The target is a thioredoxin domain-containing protein from Flavobacteriaceae.

Target sequence: MKLKRKYIFILLLLPLVFSSCKSSQQTIVKATEEIPYFTFYRLDHHRFVKDDFDTERIKFILYFNSECDHCQKQARWLKKEMRENPTAFKDLEMIFISFEEMSMIASFRDKYQFNQSNITFLQDSRLTFADKFGVGSFPSILIYSKDSKLIKKFEGETKVEEILPFIK

Starting nanobody, numbered sequentially along the chain: EVQLVESGGGLVQAGGSLRLSCAASGFTFSILGTTWYRQAPGKEREWVAAIISSGTTRYADSVKGRFTISRDNSKNTVYLQMNSLKPEDTAVYYCNVLVKLRGGPMQLYWGQGTQVTVSS

Predicted structure:
Amino acid sequence: MKLKRKYIFILLLLPLVFSSCKSSQQTIVKATEEIPYFTFYRLDHHRFVKDDFDTERIKFILYFNSECDHCQKQARWLKKEMRENPTAFKDLEMIFISFEEMSMIASFRDKYQFNQSNITFLQDSRLTFADKFGVGSFPSILIYSKDSKLIKKFEGETKVEEILPFIK
Amino acid sequence: EVQLVESGGGLVQAGGSLRLSCAASGFTFSILGTTWYRQAPGKEREWVAAIISSGTTRYADSVKGRFTISRDNSKNTVYLQMNSLKPEDTAVYYCNVLVKLRGGPMQLYWGQGTQVTVSS
Repeated sequence: MKLKRKYIFILLLLPLVFSSCKSSQQTIVKATEEIPYFTFYRLDHHRFVKDDFDTERIKFILYFNSECDHCQKQARWLKKEMRENPTAFKDLEMIFISFEEMSMIASFRDKYQFNQSNITFLQDSRLTFADKFGVGSFPSILIYSKDSKLIKKFEGETKVEEILPFIK
Repeated sequence: EVQLVESGGGLVQAGGSLRLSCAASGFTFSILGTTWYRQAPGKEREWVAAIISSGTTRYADSVKGRFTISRDNSKNTVYLQMNSLKPEDTAVYYCNVLVKLRGGPMQLYWGQGTQVTVSS
């Protein structure tokens, strides 16, 4: 029984603190049902805000770190699928975002040749993405509908065949 | 499991200084970035400052020139030096730490917060 009022059952340890140490524990954060307000920056330093999304496209949002092996694997899988099945992604609005320096973000774009016009690279300069979008891992992929409603969240590297049903 | 301990809050007169600490401990991990937030009563949480693993620091306009974020990697501790404090800096200050766990994905952790009160 793991209800809050029963956390005192651990009499040999910190009896009440187990249930109240939420701030010291890994937070399980749910992705937001709607795209929140945010301010991110394009690699040319222009602002990118919620109103800049294309209302006619499904949004594919990748939160990454270029030095993370799991993110590098995700990039290789995405590029392979885009090469082998180019029509699967052409109608998406794709956002690839990282808190890294813009030069590192650009290097990641160039290394994997993510040059399609429907891909926008953004810097999360304030490290706010995880909190605002409700994610806790790299990589994370969020799929939002044309109406900016959450369709699916993936935490950790995910095979593209598992993603395809959610982007049509 | 990673645990965060925030400390250094308190009551100070306007113009004074405080240094907040955010110490991370627990299983084997490395810190990729630390962010300070604050929340005043009745207001939304506000981003204050961040430091990433490269050592780059970033500040909200409202605190630039007054606050300095720094880290001591040997102690897995991030500091927020707050100088020239104003009554509007009164808030609960929270640290948020992005860690890389041994053999695992990256994880985000929040501290419980430390109260800063600046009297006029």

All structures and effects described here come from a structural model, so treat them as plausible predictions that no experiment has checked.

## Variant 1: K100R

K100R appears to have no effect on predicted binding to the target. The binder's Lys100, in CDR3, has no stable contact, while arginine reaches the backbone of target Glu67 with a hydrogen bond. Elsewhere, binder Glu1 loses contact with target Gln25. The starting design remains the current lead.

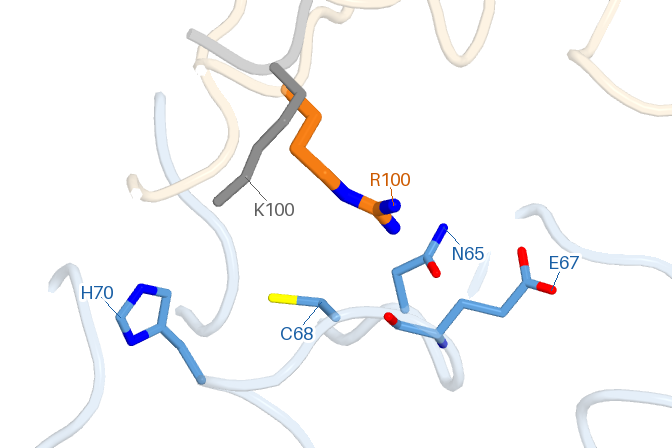
K100R near target Asn65, Glu67, Cys68 and His70, with the old side chain gray, the new one orange and target residues blue. These views use one predicted model apiece and draw its polar contacts as dashes; the description keeps to bonds found in a majority of the models.

## Variant 2: R58P and P105R

R58P with P105R is expected to strengthen the complex. In CDR2, Arg58 hydrogen-bonds to the backbone of target Phe99 and Ser125 and forms a salt bridge with Glu101; proline gives these up and only grazes Ser125 and Arg126. In CDR3, both Pro105 and Arg105 sit loosely by target Ser137.

The pose shifts, bringing binder Leu32 against target Phe99, while binder Glu1 and Tyr109 loosen from target Gln25. The local contacts don't explain the gain, and neither substitution can be credited alone. This becomes the current lead.

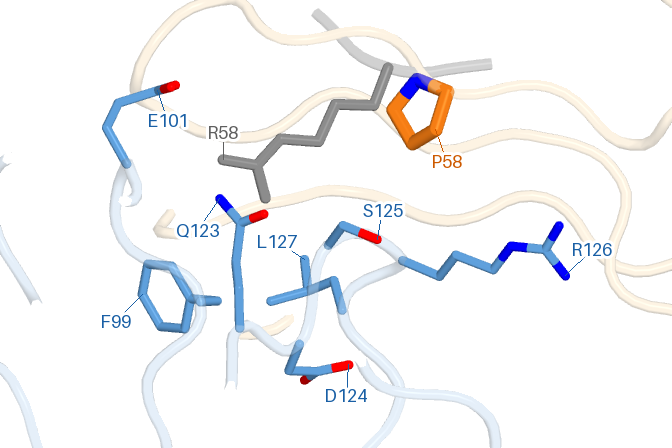
R58P beside target Phe99, Glu101, Ser125 and Arg126.

## Variant 3: A50D

The short version for A50D: worse predicted binding. Alanine and aspartate at this CDR2 position both just brush target Arg126, and no salt bridge forms. The binder shifts and picks up other contacts, but its Trp47 loses a hydrogen bond to the Arg126 backbone, and its Leu32 and Leu108 leave target Phe99 and Ala130. An unpaired charge may be costly here. The current lead stays.

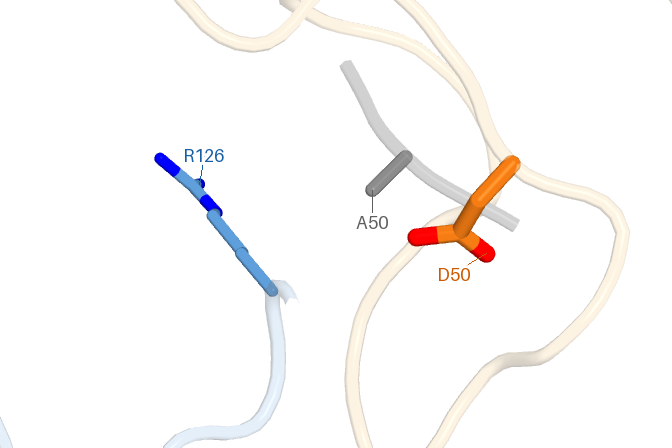
A50D next to target Arg126.

## Variant 4: Y109H

The interaction between the target and the Y109H variant is predicted to be unaffected. Tyr109, in CDR3, skims target Ser24 and Gln25, whereas histidine rests against Gln26. This polar stretch seems to accept either ring, and tyrosine is kept.

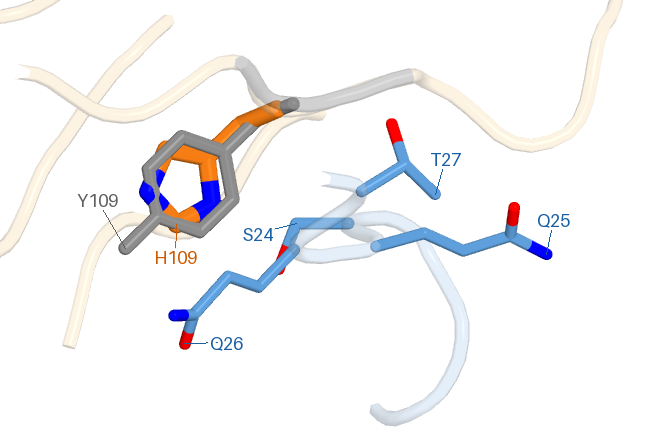
Y109H along target Ser24, Gln25, Gln26 and Thr27.

## Variant 5: I52V and G104R

I52V with G104R appears to leave modelled binding as it is. Shortening CDR2's Ile52 to valine loosens its hydrophobic contact with target Phe99 and Leu127. In CDR3, Arg104 keeps glycine's backbone hydrogen bond with target Phe138 and adds contact with His70 and Gly156. A loss and a gain may cancel, or both may be minor. Neither substitution is kept.

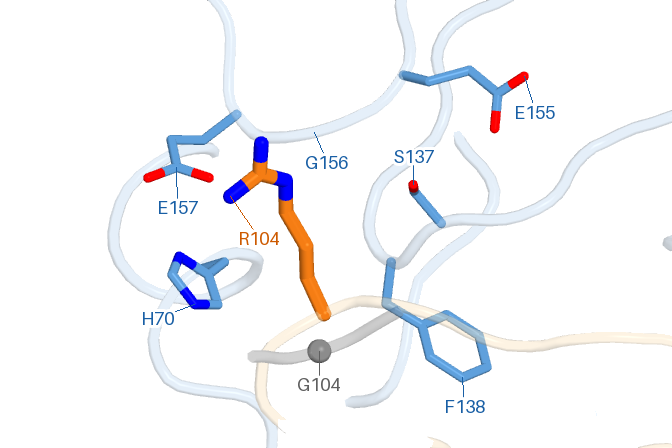
G104R among target His70, Phe138 and Gly156.

## Variant 6: L108S

Note that L108S is expected to leave the complex about as stable. Leu108, in CDR3, lies against target Ala130 and Asp131 and shares a backbone hydrogen bond with Thr27. Serine retains only faint contact with target Gln25 to Thr27, so leucine's interactions may matter less than they seem to. The current lead is unchanged.

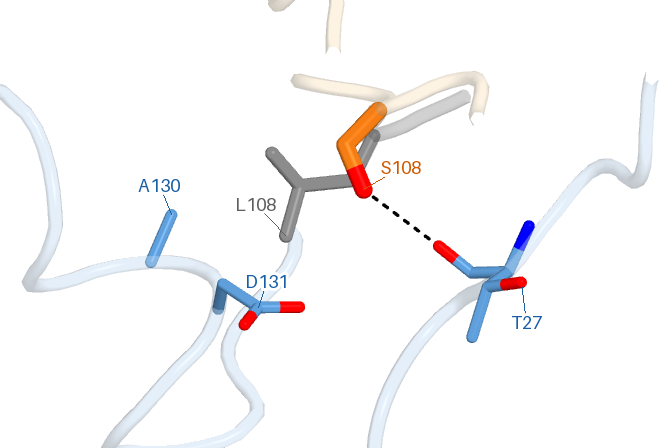
L108S near target Thr27, Ala130 and Asp131.

## Variant 7: L32N and I52T

In short, for L32N with I52T: likely no change. Leu32 in CDR1 contacts target Phe99 and Phe138, and Ile52 contacts target Phe99 and Leu127. Their polar replacements hardly engage these hydrophobic residues. The pose adjusts, with binder Ala50 meeting target Leu127 and binder Met106 reaching target Glu67 and Cys68, which may compensate. Neither substitution carries forward.

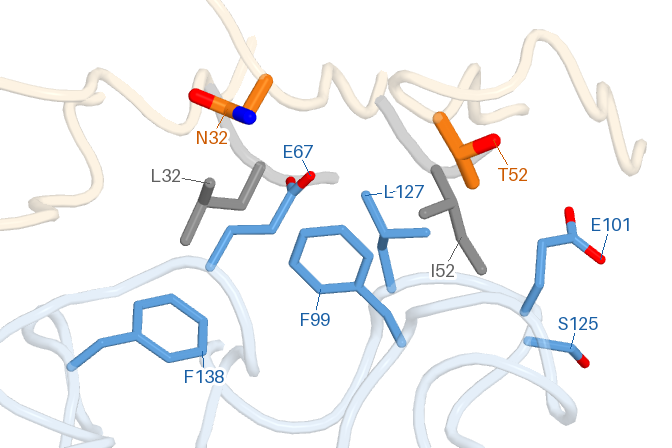
I52T and L32N around target Phe99, Leu127 and Phe138.

## Variant 8: M106F

The interaction with the target is predicted to benefit from M106F. Met106, in CDR3, nestles among target Tyr63, Val135, Gly136, Ser137 and Phe138, with a backbone hydrogen bond to Gly136. Phenylalanine preserves all of this and also reaches Ala130. Its broad, rigid ring probably fills this largely hydrophobic site more completely. This is now the current lead.

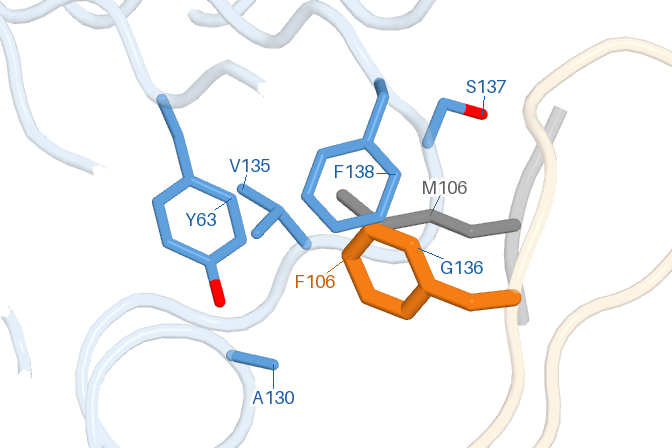
M106F among target Tyr63, Ala130, Val135, Gly136, Ser137 and Phe138.

## Variant 9: R105D

R105D appears to impair predicted binding. Arg105 makes only glancing contact with target Gly136 and Ser137, while aspartate gains a hydrogen bond to His70, so the contacts don't account for the decline. The charge reversal could be responsible, but that is a guess. Arginine stays.

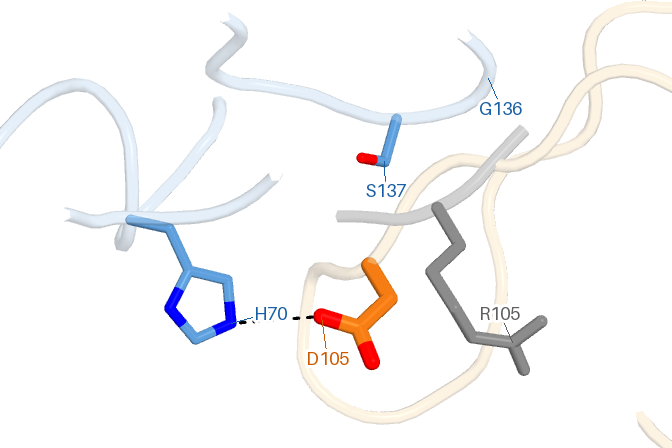
R105D near target His70, Gly136 and Ser137.

## Variant 10: I52N and G103Y

I52N with G103Y is expected to make little difference to the complex. Asn52 leans on target Leu127 where isoleucine met Phe99. In CDR3, Tyr103 loses the hydrogen bond from glycine's backbone to target His70. As the pose moves, binder Leu98 switches from target Leu127 to Phe99, and framework Arg45 forms a salt bridge with target Asp131. These trades seem to balance, and the current lead stands.

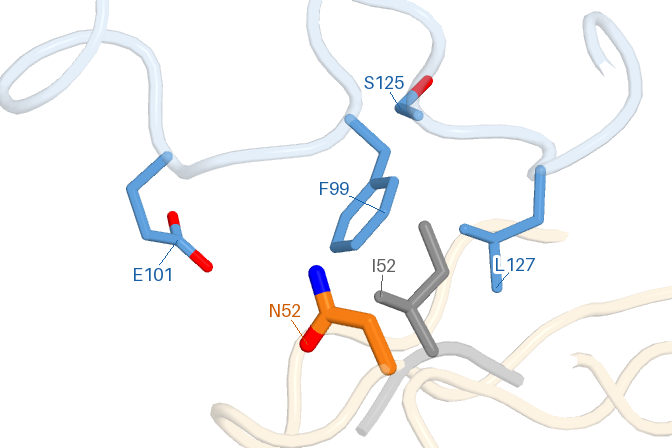
I52N beside target Phe99, Glu101, Ser125 and Leu127.

## Variant 11: T35N and P58Y

The upshot for T35N with P58Y: binding is predicted to be weaker. Both replace residues that scarcely meet the target. Asn35, in CDR1, hydrogen-bonds to the backbone of target Arg126. Tyr58 bonds to target Gln123 and the Phe99 backbone, and lies against Ser125 and Leu127.

However, the pose shifts, and binder Trp47 loses its own bond to the Arg126 backbone and its contact with target Thr128. That may outweigh the additions. Both substitutions are dropped.

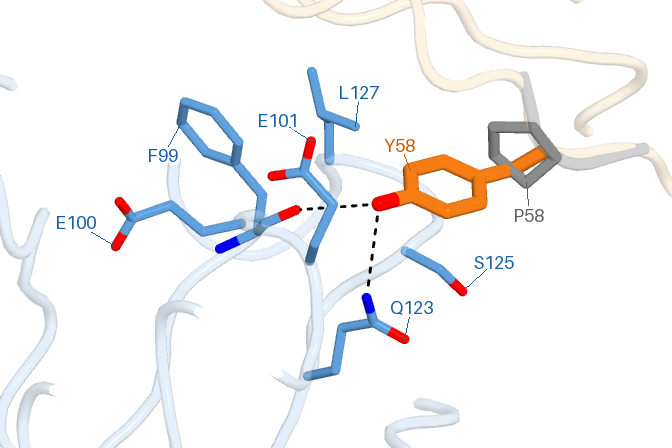
P58Y near target Phe99, Gln123, Ser125 and Leu127, with the old binder laid onto the new pose.

## Variant 12: S54P

The modelled interaction is unaffected by S54P. Ser54, in CDR2, hydrogen-bonds to target Glu101, while proline has no hydroxyl and makes no lasting contact. Binder Ile52 regains target Leu127, so the bond is either dispensable or offset. Serine is retained.

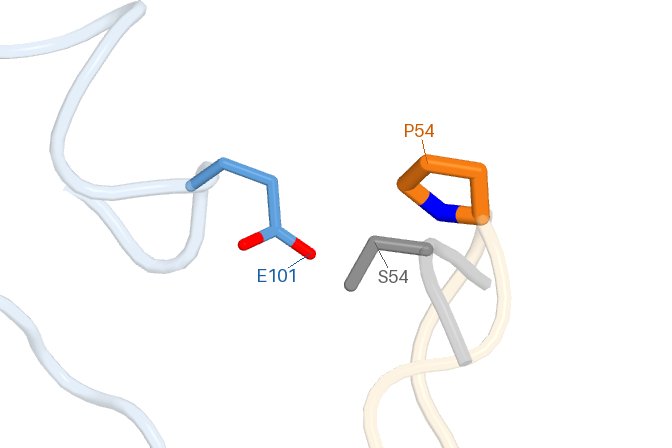
S54P next to target Glu101.

## Variant 13: S30G and P58R

S30G with P58R appears to improve computed binding. Position 30, in CDR1, has no consistent target contact as either residue. Replacing the loosely placed Pro58 with the original arginine restores hydrogen bonds to the backbone of target Phe99 and Ser125. The pose shifts, with binder Ile52, Thr56 and Leu98 settling against target Leu127, Glu101 and Phe99, respectively.

Arginine is the more visible explanation, but it isn't tested alone, and removing it was part of an earlier gain. The pair enters the current lead.

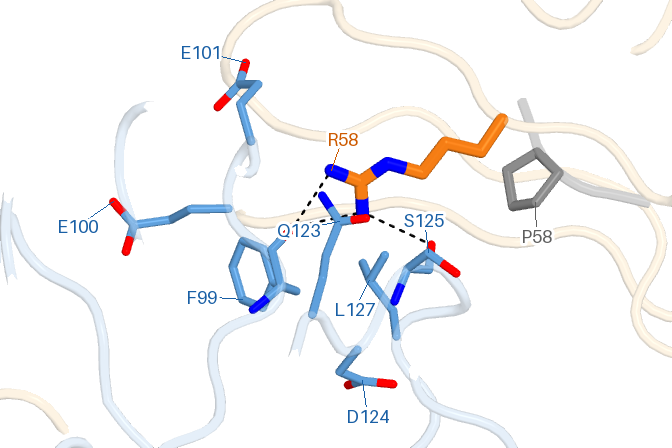
P58R beside target Phe99, Glu101, Ser125 and Leu127.

## Variant 14: G33L and Q107R

G33L with Q107R is expected to weaken the complex substantially. Gln107, in CDR3, hydrogen-bonds to target Gln26 and the Thr27 backbone; arginine loses both and sits loosely by Gly136 and Ser137. In CDR1, Leu33 reaches target Phe99, which glycine did not, but binder Leu32 and Ile52 lose that ring. Binder Trp47 also loses its bond to target Arg126 in the shifted pose. Crowding, lost polar anchoring or both could be responsible. Neither substitution is adopted.

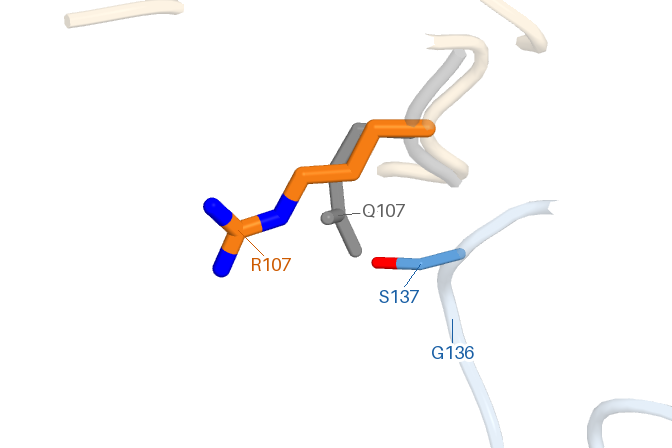
Q107R near target Gly136 and Ser137, with the old binder laid onto the new pose.

## Variant 15: A50S and L98E

The short version for A50S with L98E: binding is expected to be worse. Ser50, like alanine, is only in light contact with the target around Leu127. In CDR3, Leu98 rests against target Phe99, whereas glutamate sits loosely among Tyr63, Phe99 and Phe138, an aromatic patch that probably suits a charge poorly. The binder's Leu32 contact and Trp47 hydrogen bond also go, and either substitution could contribute. The current lead holds.

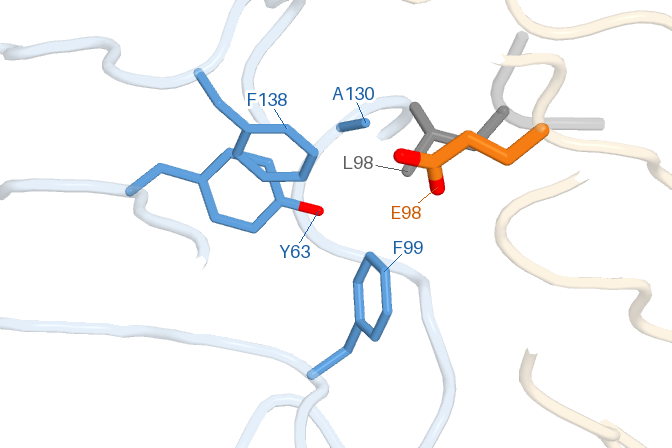
L98E among target Tyr63, Phe99, Ala130 and Phe138.

## Variant 16: G104S and F106V

The interaction is predicted to suffer badly with G104S and F106V. Ser104 keeps glycine's backbone bond to target Phe138, adds another bond there and touches His70. Val106 holds on to target Gly136 and Phe138 but loses phenylalanine's contacts with Tyr63, Ala130, Val135 and Ser137. Neighboring binder Gln107, Leu108 and Trp110 lose contacts too. An underfilled site at 106 is the likelier cause, though it isn't isolated. Both substitutions are discarded.

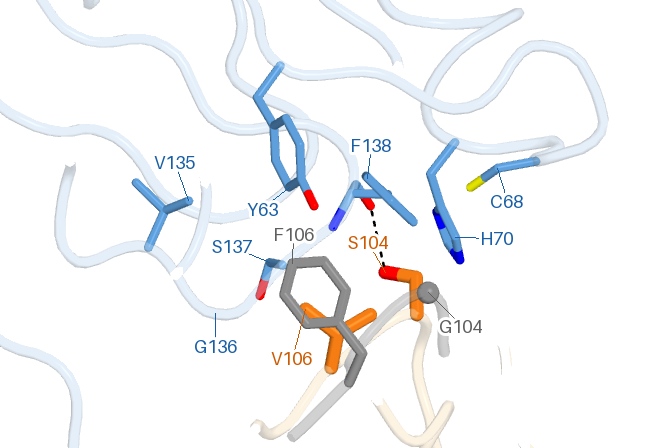
F106V and G104S near target Tyr63, His70 and Val135 to Phe138.

## What this target wants

The best design is variant 13, which carries S30G, P105R and M106F and is predicted to bind far better than the start, with a confidently modelled interface.

Final sequence: EVQLVESGGGLVQAGGSLRLSCAASGFTFGILGTTWYRQAPGKEREWVAAIISSGTTRYADSVKGRFTISRDNSKNTVYLQMNSLKPEDTAVYYCNVLVKLRGGRFQLYWGQGTQVTVSS

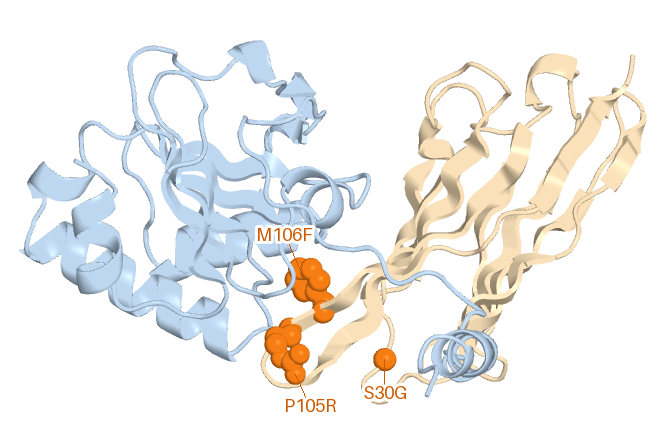
The final complex, with the target pale blue, the binder pale orange and side chains that differ from the start shown as orange spheres.

The predictions most clearly favor a large aromatic side chain at binder position 106, beside target Tyr63, Ala130 and Val135 to Phe138. Backbone hydrogen bonds from binder positions 104 and 106 hold CDR3 along that stretch, while the amide of binder Gln107 ties it to target Gln26 and Thr27.

Binder Leu32, Ile52 and Leu98 give target Phe99 hydrophobic cover, although 32 and 52 accept polar residues in some combinations. Binder Arg58 and Trp47 supply hydrogen bonds to the target backbone at Phe99, Ser125 and Arg126, and Trp47's bond disappears in several variants predicted to be weaker.

Binder positions 54, 100, 108 and 109 tolerate the changes tried. The predictions argue against aspartate at 50 or 105 and, from paired substitutions only, against glutamate at 98, valine at 106, and the combinations G33L with Q107R and T35N with P58Y. An extra hydrogen bond alone is no reliable sign of a better design here.